Designing a minibinder for the bacterial regulator YycF

The binder covers a largely nonpolar surface on the transcriptional regulatory protein YycF, formed by helices and an adjoining loop, with acidic side chains toward one end. Every structure and binding effect described here is computed, and none is measured.

Target sequence: MAHILLIEDDPAVRDTFEIILNADGHNVTTAVDGRQGLALLRSTDVDLVLTDIIMPNCDGVEVIRELRKHADAPPVIAISGGARTSAANYLEVAKLLGAQQILSKPIGAMELLRSVADVLAAQPVK

Starting minibinder, 66 residues: MSDEELFEKAEEFHKRKGVEFLKEEGGRPVLARTPEMKRVLAEFLPELTAEEQERLMKYLHRNKVQ

Computed backbone of the complex, before any changes:
């Protein structure tokens, strides 16, 4: 059971991931862009951030950079949109998170859940 | 498999579980959107490829009524 912040501007993708994650027992808070996501992070404790890299307004790279300023920030899984994600953006995210925390669309239910479980299991016990 | 066939498979899966996939609203079928419908949908999605999952969910989002 974890509290996940899902930052995704595509409503169909947002609904899909929320449904999958809720059914696995997670509590999901959603945001439509990075600005809303960052605002929620200031007022809500979350265990994991799942964010698209490319979004209008405040994109996922900006979200990740902001989170990395804080030692206690939750772990992040980034979602690459394939052709919409530039090589430069992909490389920057890989440098910040490590390539194993980047998922490429399309993302099936089992891949999403496995990635979330792996990232959550890697967290130190506080 | 067509988008309509994906939809029909999802509907059949819900029927086998005894859970409503569609409800009538104003004389038209729409997604029930109950917690039970969503739970059963989440049980169905792993039967699909990632591409089929994306197609089904976009179809459902676009076509809430048939």
């Amino acid at each position: 059971m974890a509290h996940i912040l899902l930052i995704e501007d595509d409503p169909a993708v947002r609904d899909t991931f929320e449904i999958i994650l809720n059914a696995d027992g997670h509590n999901v808070t959603t945001a439509v862009d990075g600005r809303q996501g960052l605002a929620l992070l200031r007022s809500t404790d979350v265990d994991l951030v799942l964010t698209d890299i490319i979004m209008p307004n405040c994109d996922g790279v900006e979200v990740i950079r902001e989170l990395r300023k804080h030692a206690d920030a939750p772990p992040v899984i980034a979602i690459s949109g394939g052709a919409r994600t530039s090589a430069a953006n992909y490389l920057e995210v890989a440098k910040l998170l490590g390539a194993q925390q980047i998922l490429s669309k399309p993302i099936g239910a089992m891949e999403l859940l496995r990635s979330v479980a792996d990232v959550l299991a890697a967290q130190p016990v506080k | 498999m067509s988008d309509e066939e994906l939809f029909e498979k999802a509907e059949e899966f819900h029927k086998r579980k005894g859970v409503e996939f569609l409800k009538e609203e104003g004389g038209r079928p729409v997604l029930a959107r109950t917690p039970e419908m969503k739970r059963v949908l989440a049980e169905f999605l792993p039967e699909l490829t990632a591409e089929e999952q994306e197609r089904l969910m976009k179809y459902l989002h676009r076509n809430k009524v048939q």

At the start, the binder's second helix lays Lys38 and Ala42 against target Ile19, Leu45 against target Ile20, and Pro46 against target Ala109 and Met110. From its third helix, Ala50 meets target Pro106 and Ile107, Met57 meets target Thr16, and His61 meets target Pro11 and Ala12. Binder Gln53 rests on target Thr16 and Gly108 and hydrogen-bonds to the backbone of Ile107 and Ala109.

All mutations are in the binder. Each variant is built from, and compared with, the best design so far, called the working design.

1. Problem: Judge the Lys38→Glu, His61→Arg variant: does predicted binding to the target drop? Solution: Yes, it drops sharply, and the model finds no reliable bound position. Lys38 lies on target Ile19 and His61 on target Pro11 and Ala12. Glutamate reverses a charge and offers less hydrocarbon for packing, while arginine replaces a compact ring with a long, charged chain. Either could be responsible, and neither is kept.

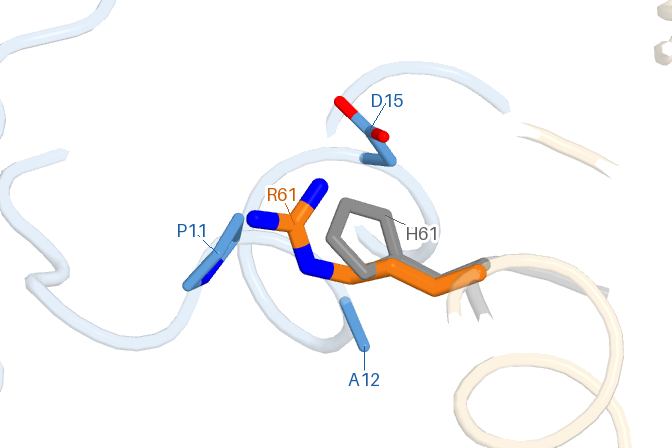
His61→Arg near target Pro11, Ala12 and Asp15, with the old side chain gray, the new one orange and target residues blue. Here and below, any dashes link polar atoms that lie close in one sampled model; a bond that most other predictions lack is treated as absent in the text.

2. Problem: Choose one label for the predicted effect of Ala50→Ile, Glu51→Asp and Glu54→Asp: beneficial, detrimental, or neutral. Solution: Strongly detrimental, with no dependable placement on the target. Ala50 sits against the target loop at Pro106 and Ile107, while both glutamates only graze Pro106. Branched isoleucine may crowd that loop, and aspartate supports a helix less well than glutamate. The starting design stays.

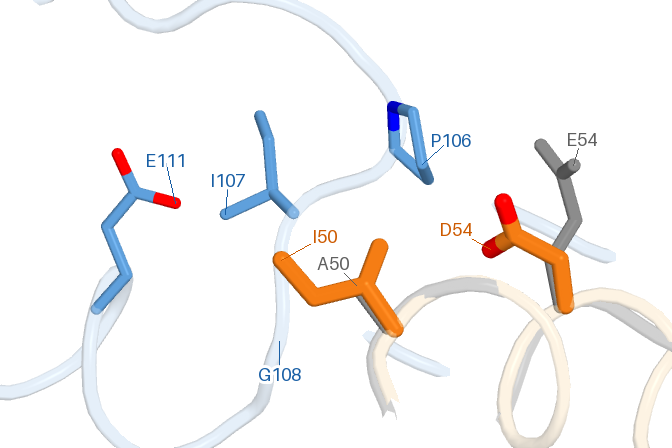
Ala50→Ile and Glu54→Asp, overlaid on the earlier pose, near target Pro106, Ile107, Gly108 and Glu111.

3. Problem: Is predicted binding improved by Pro46→Lys? Solution: It appears so. Proline touches target Ala109 and Met110, whereas lysine keeps only Met110, so added contact does not explain the gain. Proline lacks the backbone NH used in helical hydrogen bonding, and lysine may let the second helix settle better while its hydrocarbon stem lies on the methionine. The working design now carries Lys46.

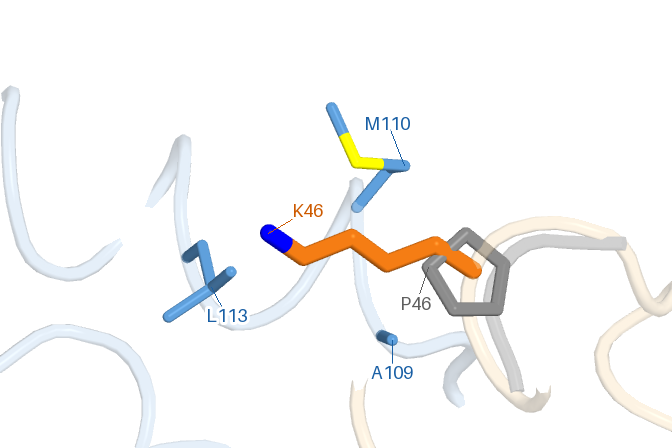
Pro46→Lys beside target Ala109, Met110 and Leu113.

4. Problem: Is the binder predicted to be worse than the working design after Ala42→Pro, Leu45→Thr and Ala50→Leu? Solution: Yes, much worse, and its position becomes uncertain. The original residues cover target Ile19, Ile20 and the Pro106 loop, respectively. Proline may distort the second helix, threonine offers less nonpolar surface to Ile20, and leucine may be too large against the loop. All three are discarded.

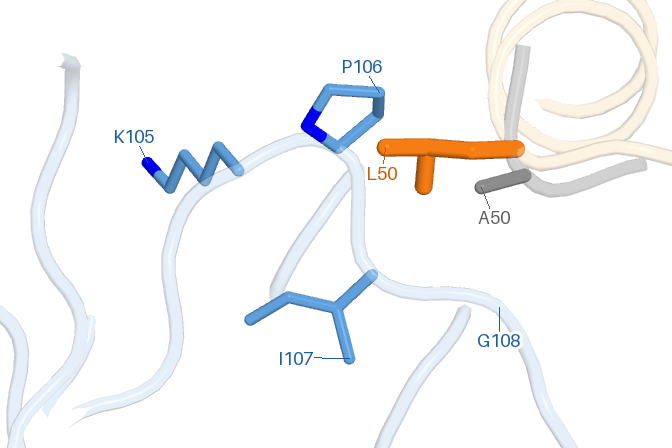
Ala50→Leu, superimposed on the earlier pose, with target Lys105, Pro106, Ile107 and Gly108.

5. Problem: Judge the Lys46→Met, Ala50→Asn, His61→Ile variant: does modelled binding drop? Solution: Yes, steeply, and no convincing complex forms. Methionine seems a reasonable partner for target Met110, but asparagine brings a larger, polar group to target Pro106 and Ile107. Isoleucine also removes the ring that now lies on target Pro11, Ala12 and Asp15. The effects cannot be separated, and the working design stands.

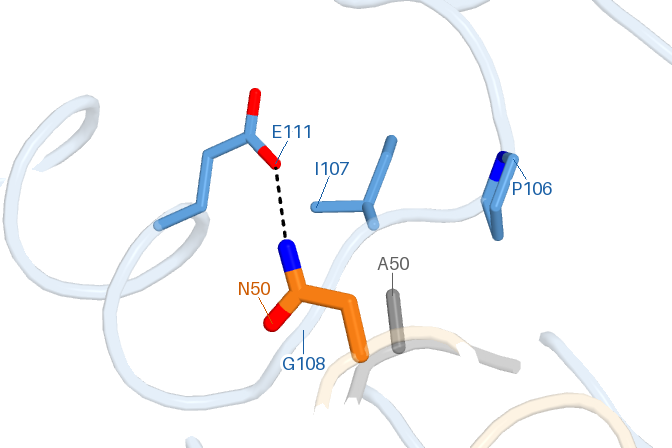
Ala50→Asn near target Pro106, Ile107, Gly108 and Glu111.

6. Problem: Are Leu41→Met, Glu51→Leu and His61→Phe together predicted to be beneficial, detrimental, or neutral? Solution: Roughly neutral. Met41 packs against target Ile19, which leucine only brushes, and binder Lys38 gains a hydrogen bond to target Asn22. However, binder Ala42 loses its packing on Ile19, and Phe61 keeps target Pro11 and Ala12 but gives up Asp15. Leu51 still just skims target Pro106. Gains and losses may cancel, and nothing is adopted.

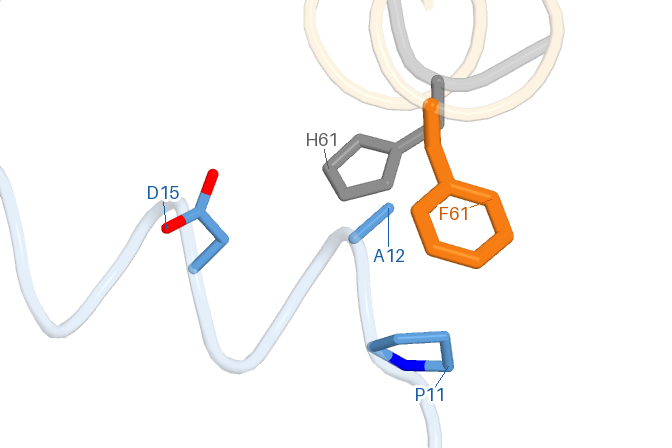
His61→Phe beside target Pro11, Ala12 and Asp15.

7. Problem: Is modelled binding improved by Met57→Leu? Solution: It appears not; binding worsens greatly. Both side chains lie against target Thr16, so the contacts alone do not account for the loss. Methionine is slender and flexible, and may fit a space that branched leucine fills awkwardly. With no other mutation present, this shows how much a conservative swap can matter. Met57 stays.

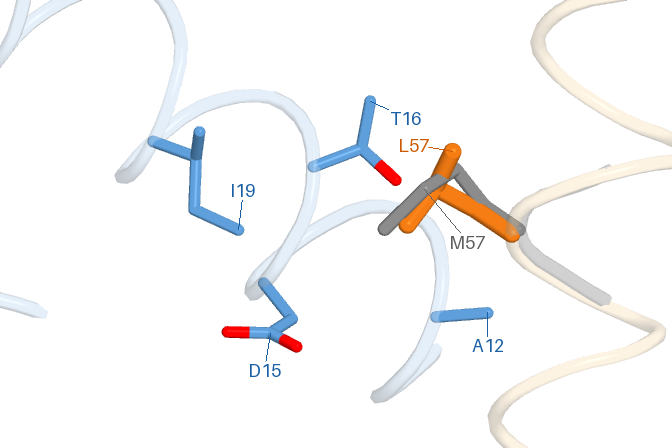
Met57→Leu with target Ala12, Asp15, Thr16 and Ile19.

8. Problem: Is the binder expected to be worse than the working design after Ala50→Gly? Solution: No, it is predicted to bind about the same. Removing the methyl group turns packing on target Pro106 and Ile107 into light contact with those residues and Gly108. The methyl therefore seems dispensable, or its loss is offset by extra room beside the loop. The working design retains alanine.

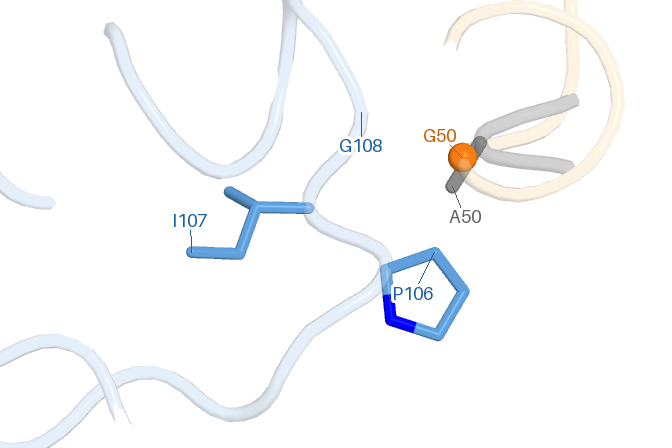
Ala50→Gly facing target Pro106, Ile107 and Gly108.

9. Problem: Judge the Ala42→Arg, Glu51→Asp, His61→Phe variant: does computed binding drop? Solution: Yes, heavily, and the binder cannot be placed reliably. Phe61 is tolerated in variant 6, which shifts suspicion toward the other mutations. Arginine puts bulk and charge where alanine meets target Ile19, and aspartate may weaken the third helix near target Pro106. None is carried forward.

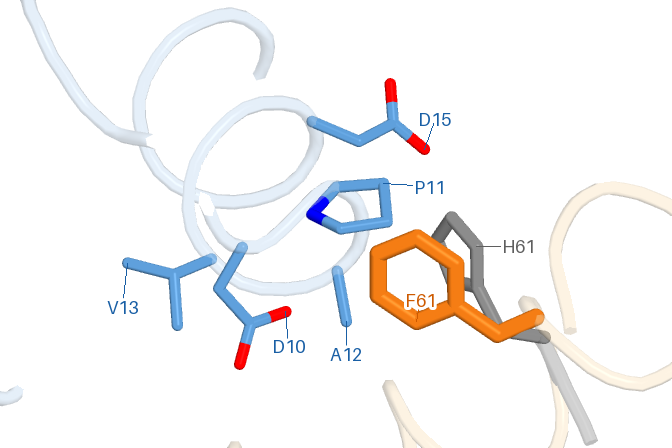
His61→Phe, laid over the earlier pose, near target Asp10, Pro11, Ala12, Val13 and Asp15.

10. Problem: Choose one label for the modelled effect of Leu22→Phe, Arg28→Lys and Ala50→Pro: beneficial, detrimental, or neutral. Solution: Detrimental. Binder positions 22 and 28 lie in strands and make no lasting target contact before or after. Pro50 keeps target Pro106 and Ile107 and adds Gly108, yet the extra packing brings no net benefit. Proline may strain the third helix, or the strand mutations may disturb the fold. The variant is set aside.

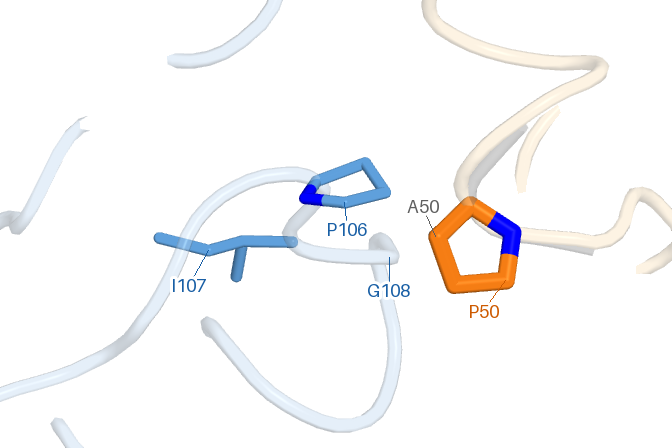
Ala50→Pro against target Pro106, Ile107 and Gly108.

11. Problem: Is predicted binding improved by His14→Phe and Lys64→Tyr? Solution: It appears so. Neither position, one in the first helix and one in a loop, touches the target consistently in either form. Elsewhere, binder His61 gains a hydrogen bond to target Asp15, while binder Lys38 loses its packing on target Ile19. The aromatic residues may act indirectly by adjusting the fold, though their separate roles are unknown. Both join the working design.

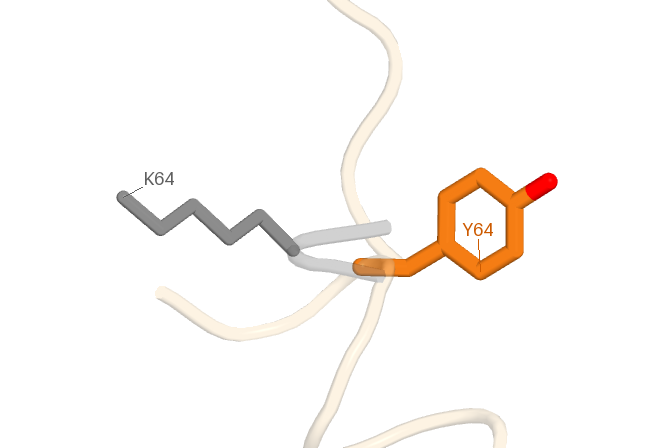
Lys64→Tyr, with no target residue near enough to be drawn.

12. Problem: Is the binder predicted to be worse than the working design after Lys9→Met, Glu47→Met and Ala50→Gly? Solution: No, it binds better in the model. Positions 9 and 47, in the first and second helices, have no persistent target contact either way. Gly50 again only brushes the target's Pro106 loop, and binder Lys38 regains target Ile19. Since glycine alone is neutral in variant 8, the gain may come from the methionines or from the combination in this newer background. All three are carried forward.

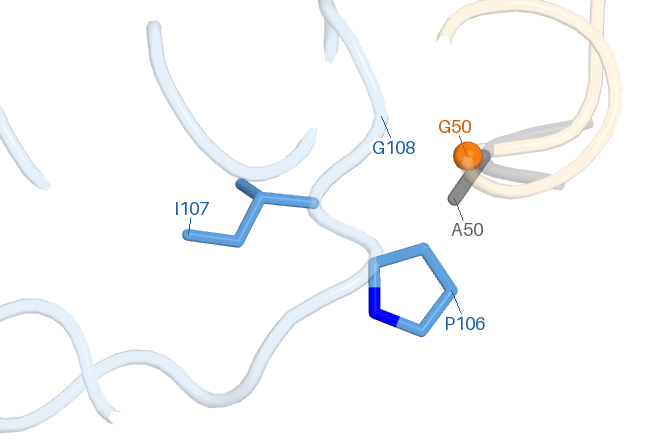
Ala50→Gly next to target Pro106, Ile107 and Gly108.

13. Problem: Judge the His61→Glu variant: does predicted binding drop? Solution: Yes, by a wide margin. Histidine covers target Pro11, Ala12 and Asp15 and hydrogen-bonds to the aspartate. Glutamate keeps only Ala12 and brings a negative charge close to Asp15. Repulsion and lost ring packing probably both contribute, which fits the tolerance of uncharged phenylalanine in variant 6. His61 stays.

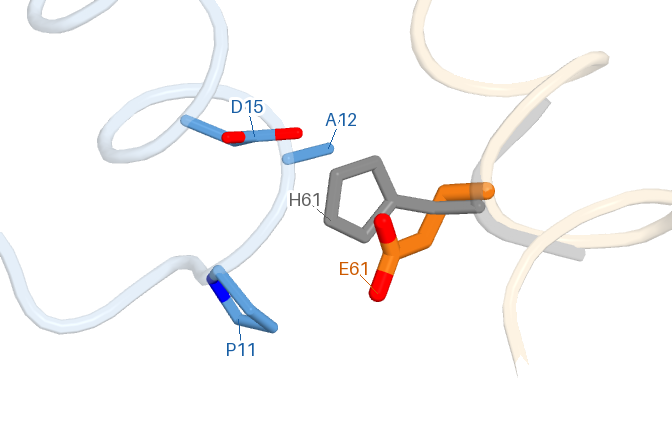
His61→Glu near target Pro11, Ala12 and Asp15.

14. Problem: Are Ala42→Arg, Glu51→Asp and Gln53→Asn together expected to be beneficial, detrimental, or neutral? Solution: Severely detrimental, leaving no trustworthy binding arrangement. Ala42 now lightly touches target Ile19, Ile20 and Ala23, a nonpolar setting for arginine. Asparagine is one carbon shorter than Gln53 and may not reach the backbone of target Ile107 and Ala109. However, Arg42 and Asp51 also occur in variant 9, so the loss cannot be pinned on Asn53. The working design is unchanged.

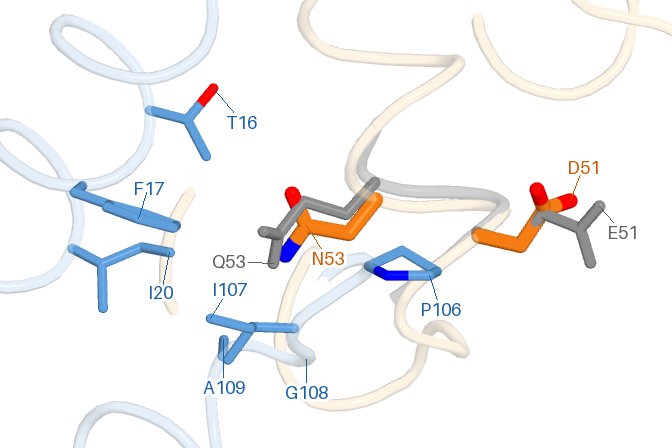
Gln53→Asn and Glu51→Asp with target Thr16, Phe17, Ile20 and the stretch from Pro106 to Ala109.

15. Problem: Is computed binding improved by Leu45→Met and His61→Trp? Solution: It appears not; binding worsens drastically, and the model settles on no clear complex. Methionine stays nonpolar but changes the shape presented to target Ile20. Tryptophan's double ring may be too large for histidine's place at target Pro11, Ala12 and Asp15. Either could spoil the fit, and neither is kept.

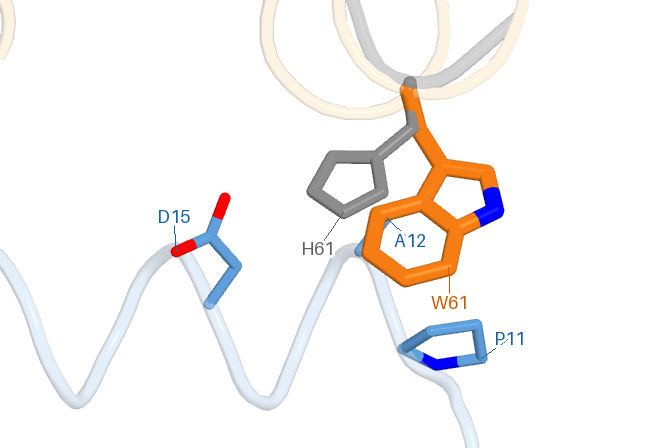
His61→Trp, overlaid on the earlier pose, beside target Pro11, Ala12 and Asp15.

16. Problem: Is the binder predicted to be worse than the working design after Arg33→Thr and Leu41→Val? Solution: Yes, far worse. In the working design, Arg33 reaches from a loop to form a salt bridge with target Asp15, whereas short, uncharged threonine makes no stable contact. Val41 grazes target Ile19 as leucine does, and binder Ala42 gains packing there. The lost bridge is the likelier cause, although it is not tested alone. Both mutations are dropped.

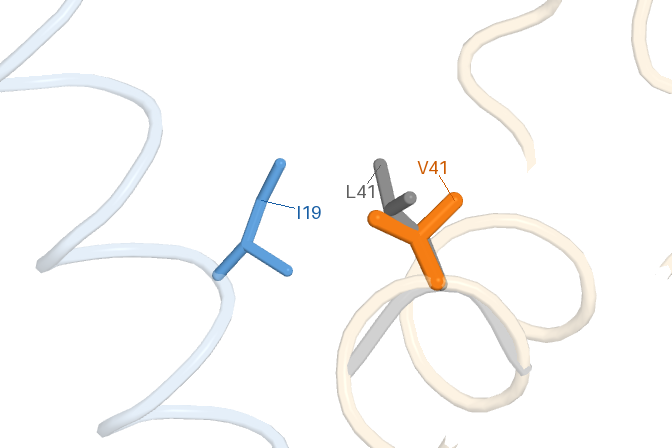
Leu41→Val near target Ile19.

17. Problem: Judge the Leu41→Val, Ala42→Asn, Leu45→Tyr variant: does modelled binding drop? Solution: Yes, it plunges, and the binder's placement is unresolved. All three positions face the nonpolar patch around target Ile19 and Ile20. Valine shortens one side chain, asparagine adds polarity, and tyrosine puts a large ring where leucine meets Ile20. Together they probably spoil the second helix's fit, and the working design stands.

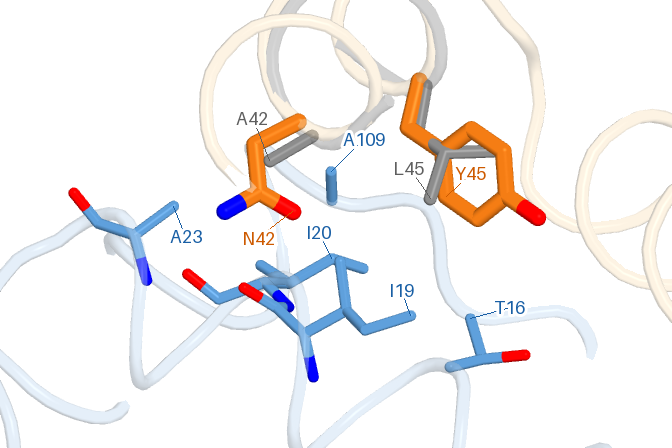
Leu45→Tyr and Ala42→Asn, superimposed on the earlier pose, with target Thr16, Ile19, Ile20, Ala23 and Ala109.

18. Problem: Choose one label for the predicted effect of Phe7→Leu, Val40→Ala and Lys58→Arg: beneficial, detrimental, or neutral. Solution: Highly detrimental. Lys58 only skims target Ala12, while Arg58 forms a salt bridge with target Asp10, so the interface contacts do not explain the decline. Positions 7 and 40, in the first and second helices, have no regular target contact. Shrinking both nonpolar side chains may loosen the binder's own packing. None of the three is adopted.

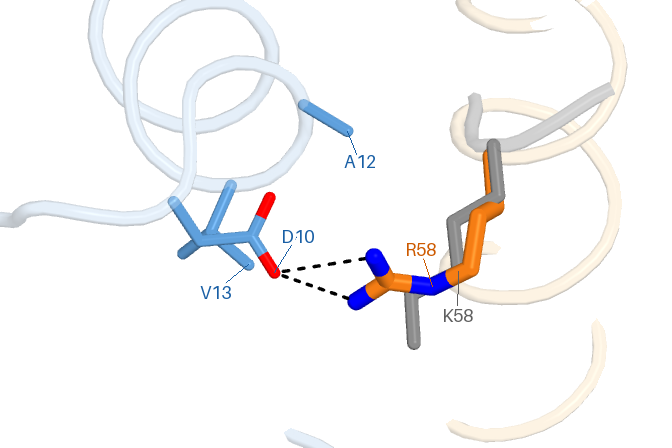
Lys58→Arg with target Asp10, Ala12 and Val13.

19. Problem: Is predicted binding improved by Leu45→Arg, Glu51→Asn and Gln53→Arg? Solution: It appears not; binding worsens sharply, with no credible bound structure. Arg45 brings charge to target Ile20, and Arg53 replaces the amide that bonds to the target backbone at Ile107 and Ala109. Asn51 alters only a glancing contact with target Pro106. The arginines are the more plausible culprits, and the variant is discarded.

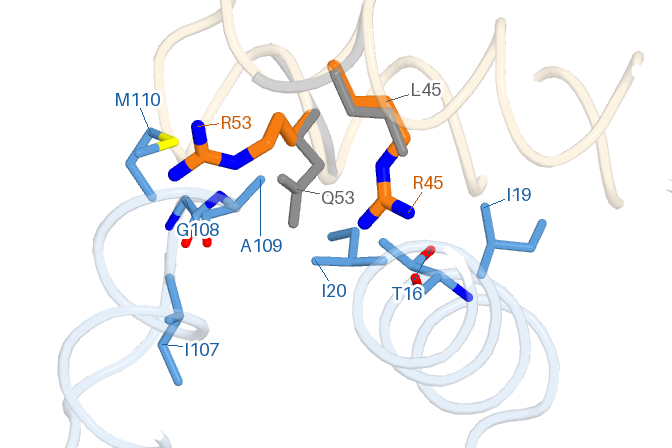
Gln53→Arg and Leu45→Arg, laid over the earlier pose, near target Thr16, Ile19, Ile20 and the stretch from Ile107 to Met110.

The best design overall is variant 12, which carries Lys9→Met, His14→Phe, Pro46→Lys, Glu47→Met, Ala50→Gly and Lys64→Tyr. It is predicted to bind far better than the starting design, and its interface is modelled with confidence.

Final sequence: MSDEELFEMAEEFFKRKGVEFLKEEGGRPVLARTPEMKRVLAEFLKMLTGEEQERLMKYLHRNYVQ

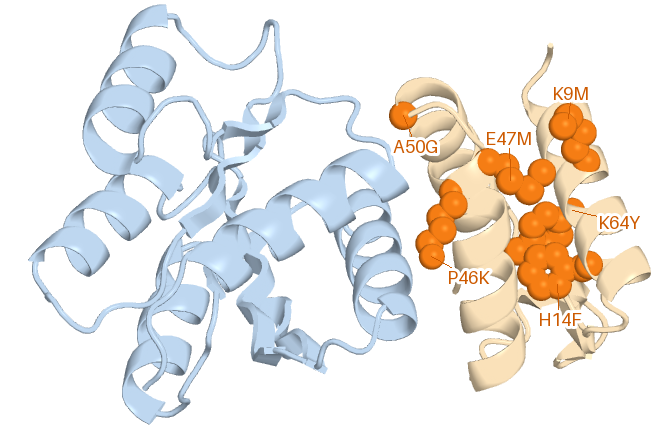
The whole final complex, with the target pale blue, the binder pale orange and side chains that differ from the start shown as orange spheres.

On this target, the predictions favor a close fit over the nonpolar patch, with binder Lys38 on target Ile19, Leu45 on target Ile20 and Lys46 on target Met110. Binder Met57 covers target Thr16, and Gln53 supplies an amide that reaches the backbone of target Ile107 and Ala109. At the acidic end, they favor a positive charge at binder position 33 and a hydrogen-bonding ring at 61, with Arg33 and His61 both engaging target Asp15.

The best-supported choices, each tested alone, are lysine over proline at binder position 46, methionine over leucine at 57, and histidine over glutamate at 61. Evidence from combined mutations is less certain, but it favors keeping Leu45 and Gln53, alanine at 42, and alanine or glycine at 50. It also argues against aspartate at 51 and against shrinking the nonpolar residues that may support the binder's fold, since positions away from the target appear to matter too.